# Fitting an antibody to a Clostridium regulatory protein

A tyrosine near the start of the target's first helix offers a binder both an aromatic face and a hydrogen-bonding partner. The target is a transcriptional regulatory protein from Clostridium, possibly just one domain of it, and the binder is an antibody Fv.

Target sequence: MRERIRYMRAIYSLTQKEIGNALGCAKQYITNIEKNRVNATDEKLEEILLITVKLGEAKKHGNFDEIMQELINTRKEIIEKEK

Starting design: VH: EVKLEESGGGLVQPGGSMKLSCAASGFPFSGVGMDWVRQSPEKGLEWVAEIYIQNGNLAIHYAESVKGRFTVSRDDSKSSVYLQMNSLRAEDTGIYYCSGIVHLYWGQGTLVTVSA VL: QVVLTQSPGIMSASPGEKVTITCSASSSISSIYWFQQKPGTSPKLWIYSTSKLASGVPARFRGSGSGTSYSLTISRMEAEDAATYYCQQSSNGITTFGGGTKLEIK

Every structure and binding outcome here is computed, not measured. Heavy- and light-chain residues carry the prefixes H: and L:, target residues have none, and numbering is sequential along each chain.

The tyrosine, Y7, initially meets H:L104, L:Y48 and L:S55. CDR-H3 covers neighbouring M8, I11 and Y12, CDR-H1 lies along L49, L50, V53 and E57, and CDR-H2 reaches K60 and H61. Each candidate is made from, and compared with, the parent, meaning the best design so far.

## V to K at position H:32, I to L at H:101, A to M at L:54

H:V32 rests against E57, H:I101 against M8 and Y12, and L:A54 grazes Y7. How does this candidate compare with the parent in affinity?

Prediction: It falls far short. No reliable binding geometry emerges, so contacts cannot single out a culprit.

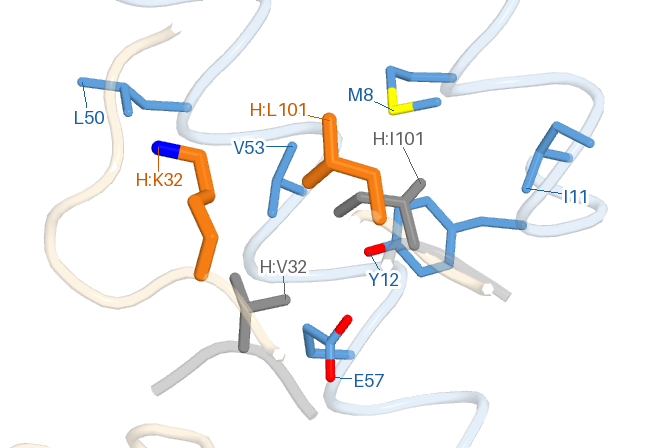
I to L at H:101 and V to K at H:32 near M8, Y12 and E57, with old side chains gray, new ones orange and target residues blue. The close-ups each come from a single predicted structure, whose polar contacts are dashed; the text follows the consensus of the predictions, so the two can differ.

## D to N at position H:35, I to W at H:101, L to N at H:104

H:D35 skims K60, while in CDR-H3, H:I101 covers M8 and Y12 and H:L104 meets Y7. Does this candidate hold the target more tightly?

Prediction: Seemingly not; its modelled grip loosens. H:N35 still skims K60. H:W101 keeps M8 but trades Y12 for L49 and V53, and H:N104 shifts to I11. Losing contact with both tyrosines may outweigh the tryptophan's extra reach.

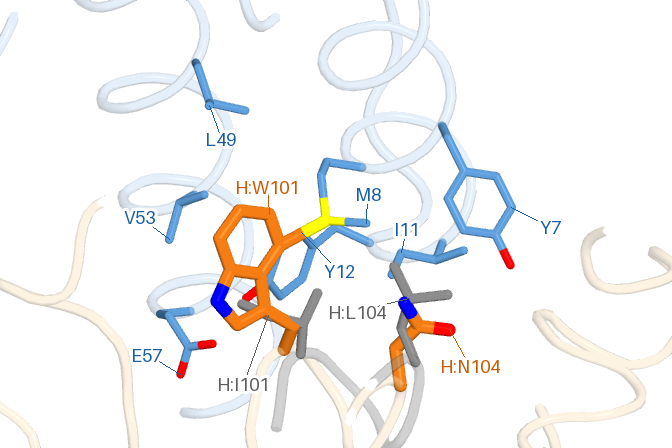
I to W at H:101 and L to N at H:104, with Y7, M8, I11 and Y12.

## G to M at position H:31, A to G at L:54

H:G31 in CDR-H1 only brushes E57, as L:A54 in CDR-L2 does Y7. What happens to complex formation?

Prediction: It is favoured, and the candidate becomes the parent. H:M31 lies against L50 and K54, L:G54 still brushes Y7, and H:P28 leaves L49. Added nonpolar contact or extra room near Y7 could each help.

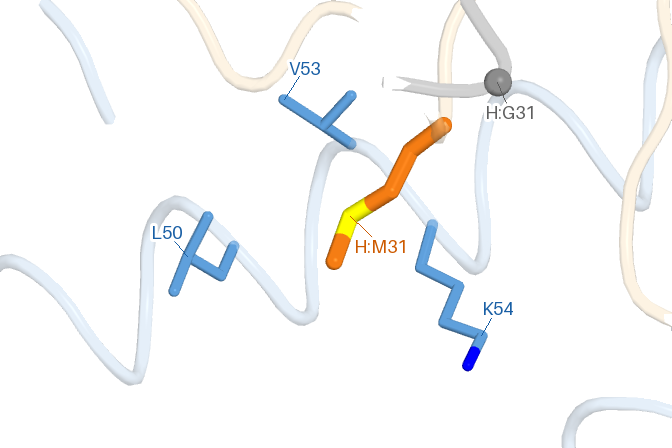
G to M at H:31, with L50, V53 and K54.

## G to A at position H:33, Q to K at H:54, S to N at L:51

The H:G33 backbone hydrogen-bonds to E57, H:Q54 now leans on the target's K54, and L:S51 has no lasting contact. Is affinity likely to rise or fall?

Prediction: Likely to rise, and all three mutations carry forward. H:A33 preserves the E57 bond, H:K54 bonds to the H61 backbone and touches N63, and L:N51 stays clear. L:Y33 also gains a bond to the I11 backbone. These polar contacts plausibly contribute, though no mutation is tested alone.

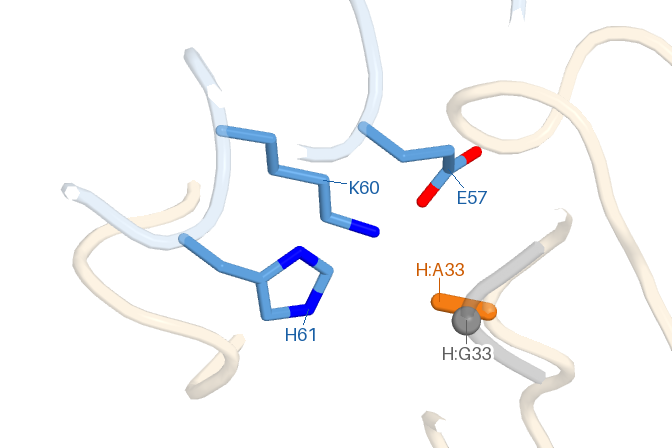
G to A at H:33, with E57, K60 and H61.

## I to E at position H:101, Y to L at H:105

H:I101 nestles among M8, Y12 and V53, and H:Y105 also touches M8. How does affinity compare with the parent's?

Prediction: It falls well below. H:E101 forms a salt bridge with R4 and retains M8, but leaves Y12 and V53, while H:L105 loses contact. The ion pair probably cannot repay the lost hydrophobic packing.

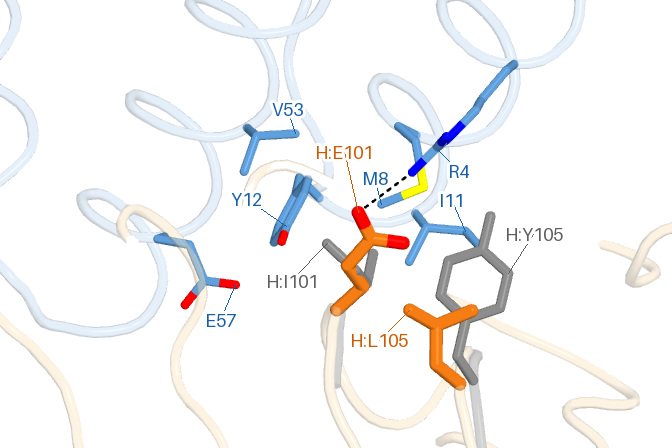
I to E at H:101 and Y to L at H:105, with R4, M8, Y12 and V53.

## A to I at position H:33, Y to F at H:52, S to N at L:55

H:A33 bonds to E57, H:Y52 lies against E57 and H61, and L:S55 touches Y7 and bonds to it through its backbone. Does the grip tighten?

Prediction: Seemingly not; the computed grip is far weaker, and no dependable placement is found. With its backbone so near E57, H:33 may lack room for a branched side chain.

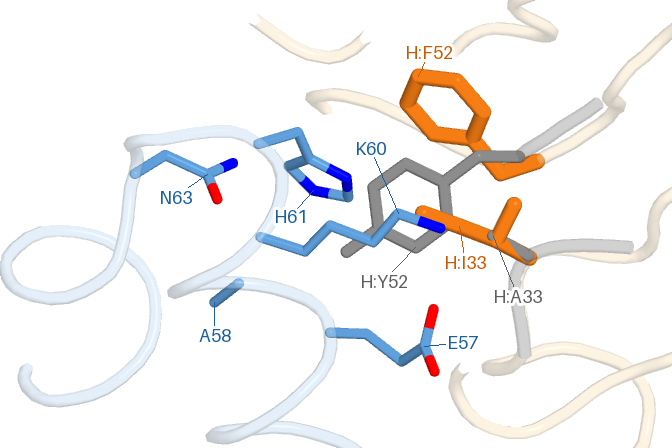
A to I at H:33 and Y to F at H:52, with E57, K60 and H61.

## F to I at position H:27, E to M at H:50, Y to R at H:52, S to R at L:55

H:F27 grazes R4, H:E50 pairs with K60 and bonds to H61, H:Y52 meets E57 and H61, and L:S55 holds Y7. How is complex formation affected?

Prediction: It is strongly disfavoured. L:R55 keeps its Y7 contacts, but H:I27 disengages, H:M50 only skims H61, H:R52 leaves E57, and H:K54 releases H61 and N63. Swapping an acid out and an arginine in near K60 probably unsettles this polar network.

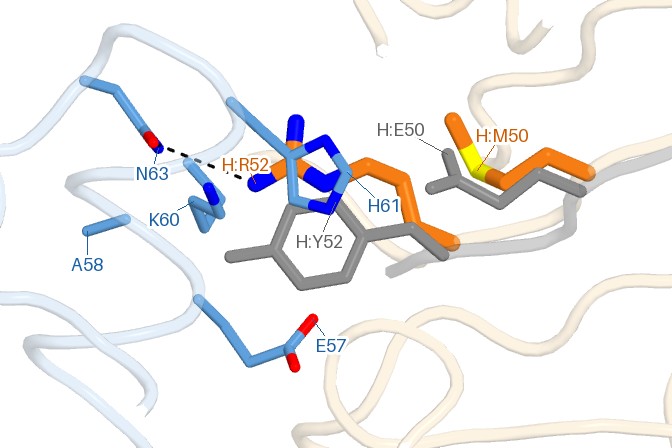
Y to R at H:52 and E to M at H:50, with E57, K60 and H61.

## A to W at position H:33, S to F at L:55

Both small residues hydrogen-bond through their backbones, H:A33 to E57 and L:S55 to Y7. Is affinity gained or lost?

Prediction: A large loss is likely. The model cannot place the binder convincingly. Crowding at H:33 would fit the isoleucine result, although both candidates also alter L:55.

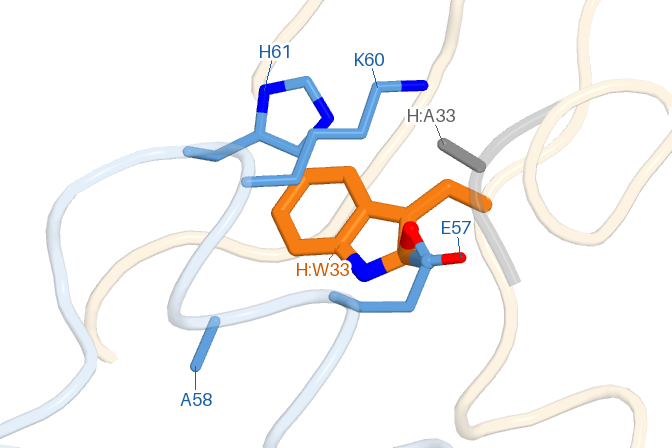
A to W at H:33, with E57, A58, K60 and H61.

## D to T at position H:35, N to G at H:55

H:D35 skims K60, and H:N55 in CDR-H2 hydrogen-bonds to E66. How does the candidate's affinity compare?

Prediction: It matches the parent closely, and the parent stays. H:T35 loses contact and H:G55 merely brushes N63 and E66. The H:E50 salt bridge and the L:Y33 bond also disappear, suggesting these polar links are dispensable here.

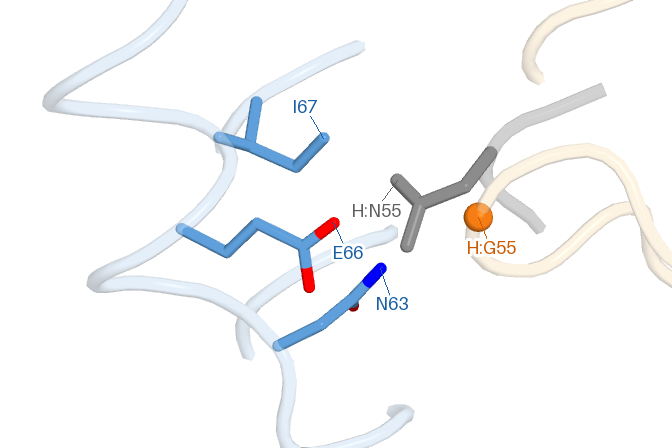
N to G at H:55, with N63, E66 and I67.

## M to G at position H:31, V to A at H:102

H:M31 sits against L50, and H:V102 against Y12. Does the candidate bind more tightly?

Prediction: Seemingly not; its modelled grip stays similar, and neither mutation is kept. Both smaller residues make only glancing contacts, while H:P28 leaves V53, H:E50 leaves K60 and L:S49 leaves S13. The contacts do not explain this tolerance, which cautions against crediting methionine for the earlier gain.

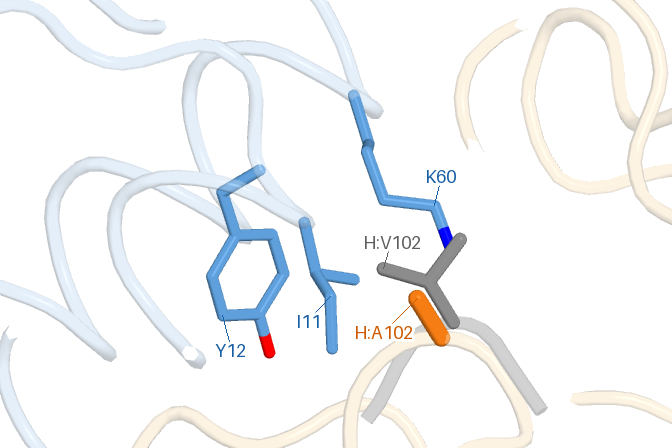
V to A at H:102, with I11, Y12 and K60.

## F to D at position H:27, Y to H at L:48, G to K at L:54, G to I at L:93

Framework residue L:Y48 spans Y7, A10 and I11. The others touch lightly: H:F27 at R4, L:G54 at Y7, and L:G93 at K60 and H61. What follows for complex formation?

Prediction: It is heavily disfavoured, with no trustworthy arrangement of the partners. A smaller, more polar histidine may cover A10 and I11 poorly, but any of the mutations could be responsible.

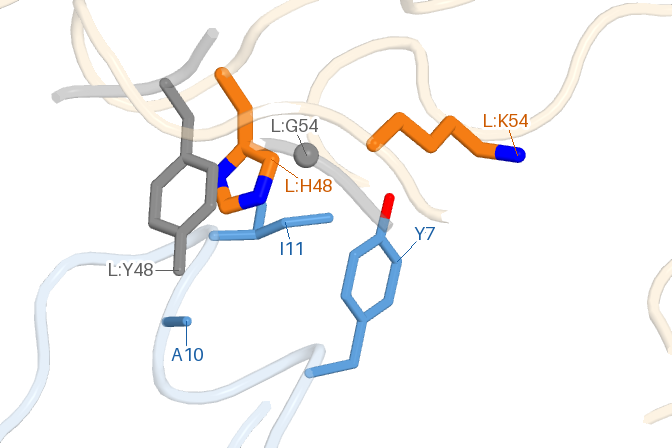
Y to H at L:48 and G to K at L:54, with Y7, A10 and I11.

## Y to F at position L:33, S to T at L:49, G to Y at L:54

L:Y33 bonds to the I11 backbone, L:S49 bonds to S13, and L:G54 grazes Y7. Will affinity be gained or lost?

Prediction: Likely lost. Lacking a hydroxyl, L:F33 simply rests on I11, and L:T49 switches to the A10 backbone. L:Y54 presses on Y7, but H:L104 loses its contact there and L:S55 its bond. The new ring may displace more than it adds.

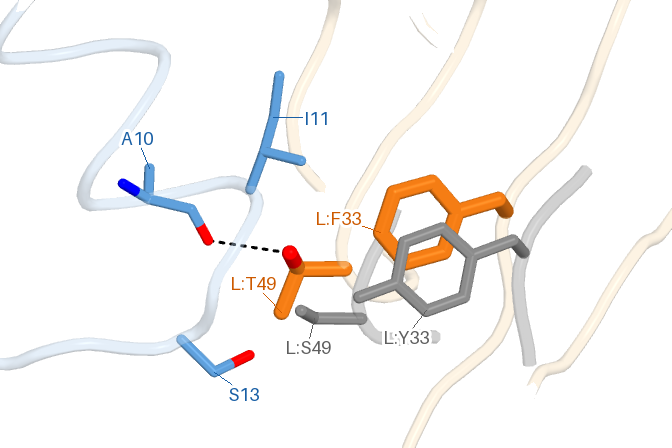
S to T at L:49 and Y to F at L:33, with A10, I11 and S13.

## V to P at position H:32, G to Q at L:54

H:V32 now just brushes V53 and E57, and L:G54 skims Y7. How does affinity measure up to the parent's?

Prediction: It falls far short. L:Q54 bonds to Y7, and H:P32 still brushes E57. H:F29 moves onto L49 and V53 and L:S90 onto K60, but H:G26 releases R4 and H:P28 leaves L50 and V53. Proline's constrained backbone may distort CDR-H1.

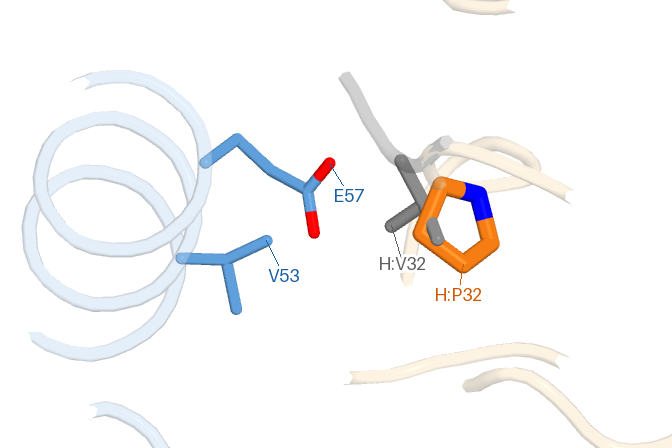
V to P at H:32, with V53 and E57.

## L to F at position H:104, Y to W at L:48, S to A at L:49, G to L at L:93

H:L104 and L:Y48 share Y7 and I11, L:S49 bonds to S13, and L:G93 grazes K60 and H61. Is the hold any tighter?

Prediction: Seemingly not; the computed hold is much looser, and no credible binding mode appears. Two enlarged side chains may compete for the same surface, and alanine cannot supply serine's hydroxyl.

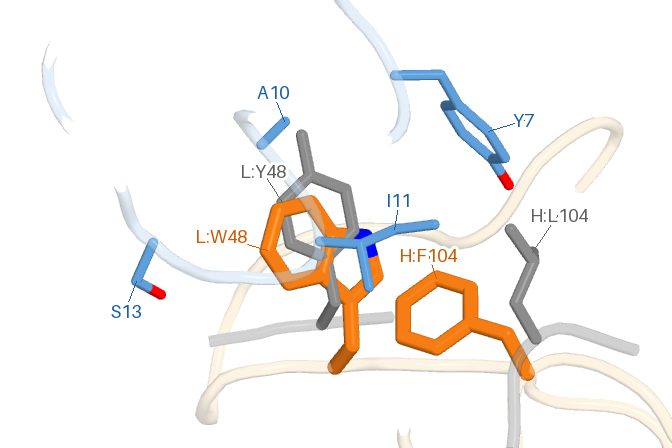
Y to W at L:48 and L to F at H:104, with Y7, A10 and I11.

## F to Q at position H:27, L to V at H:104, G to H at L:93

H:F27 skims R4, H:L104 meets Y7 and I11, and L:G93 in CDR-L3 borders K60 and H61. How does complex formation respond?

Prediction: It is strongly disfavoured. H:Q27 bonds to E46, H:V104 keeps only I11, and L:H93 brushes H61. H:G26 loses R4, and CDR-H2 packing against E57 and H61 thins. Removing the H:27 ring may unseat CDR-H1.

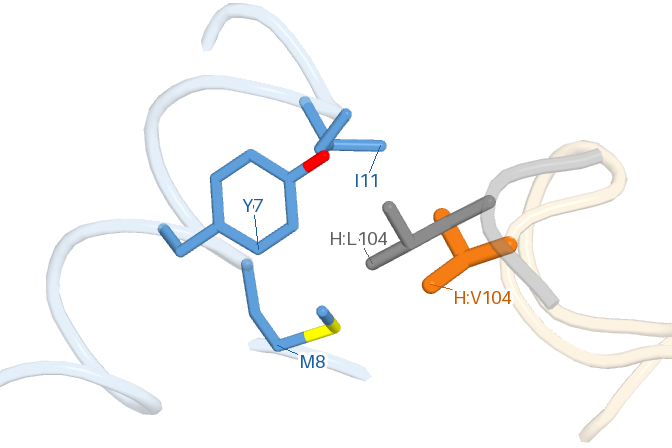
L to V at H:104, with Y7, M8 and I11.

## M to L at position H:31, V to I at H:32, M to I at H:34, L to A at H:104

H:M31 touches L50, H:V32 grazes V53 and E57, H:M34 has no stable contact, and H:L104 meets Y7 and I11. Is a gain or loss of affinity likely?

Prediction: Likely a gain, and this candidate becomes the parent. The CDR-H1 replacements behave like their predecessors, and H:A104 only skims I11. Unmutated H:F27, however, settles onto L49, L50 and V53. This hydrophobic contact may outweigh H:P28 leaving V53 and L:S55 losing its bond to Y7.

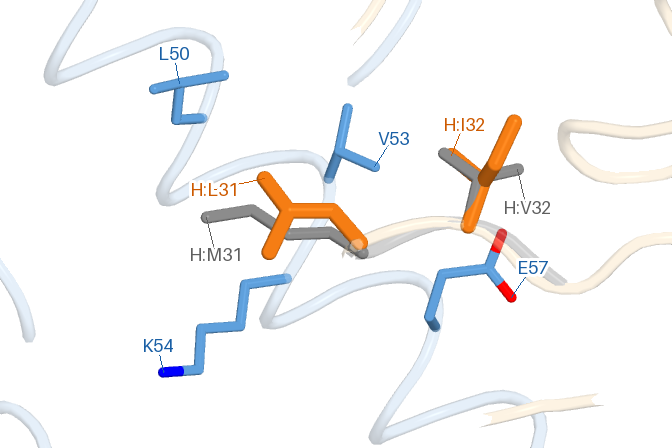
M to L at H:31 and V to I at H:32, with L50, V53 and E57.

## F to R at position H:27, N to T at H:55, S to N at L:55

H:F27 covers L49, L50 and V53, H:N55 bonds to N63 and E66, and L:S55 rests on Y7. How does affinity compare with the parent's?

Prediction: It drops far below. H:R27 pairs with E46 and bonds to R4 through its backbone, but abandons the nonpolar patch. H:T55 loses its bonds, H:K54 releases H61, and L:N55 stays on Y7. Since glycine is tolerated at H:55, the missing ring seems a likelier cause than the missing asparagine.

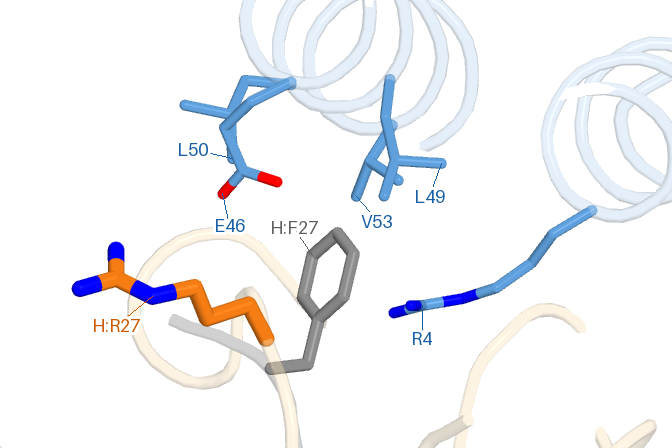
F to R at H:27, with R4, E46, L49, L50 and V53.

## The best design

The best design carries H:L31, H:I32, H:A33, H:I34, H:K54, H:A104, L:N51 and L:G54. It is predicted to bind far better than the starting design, with a confidently modelled interface.

Final design: VH: EVKLEESGGGLVQPGGSMKLSCAASGFPFSLIAIDWVRQSPEKGLEWVAEIYIKNGNLAIHYAESVKGRFTVSRDDSKSSVYLQMNSLRAEDTGIYYCSGIVHAYWGQGTLVTVSA VL: QVVLTQSPGIMSASPGEKVTITCSASSSISSIYWFQQKPGTSPKLWIYSTNKLGSGVPARFRGSGSGTSYSLTISRMEAEDAATYYCQQSSNGITTFGGGTKLEIK

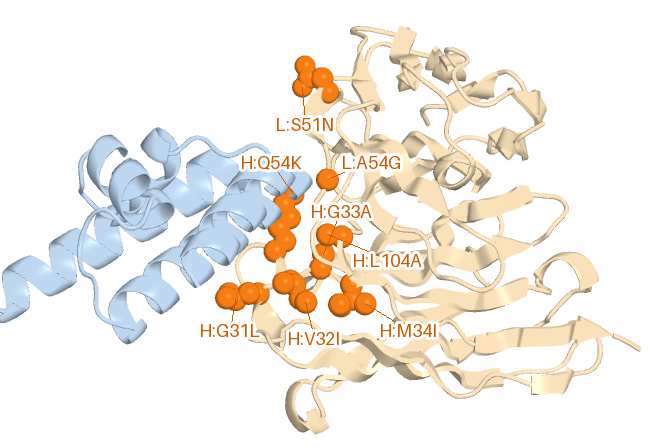
The whole final complex, with the target pale blue, the binder pale orange and side chains that differ from the start as orange spheres.

## What this target wants

The predictions favour nonpolar cover on two patches. L49, L50 and V53 take an aromatic H:F27, supported at L50 by H:P28 and H:L31. The stretch from Y7 to Y12 takes aliphatic H:I101 and H:V102 and aromatic H:Y105 and L:Y48, although H:102 can shrink to alanine.

They also favour small residues at H:33, whose backbone bonds to E57, and at L:54 and L:55 beside Y7. Around K60, H61 and N63, the best design uses acidic H:D35 and H:E50, aromatic H:Y52 and long, polar H:K54. Some polar links, including the K60 salt bridges and the H:N55 bond to E66, appear expendable.

The predictions argue against trading hydrophobic packing for a salt bridge at H:27 or H:101, placing proline or lysine at H:32, and adding bulk at H:33, L:54, L:55 or L:93. Because every candidate combines mutations, each of these preferences remains an inference.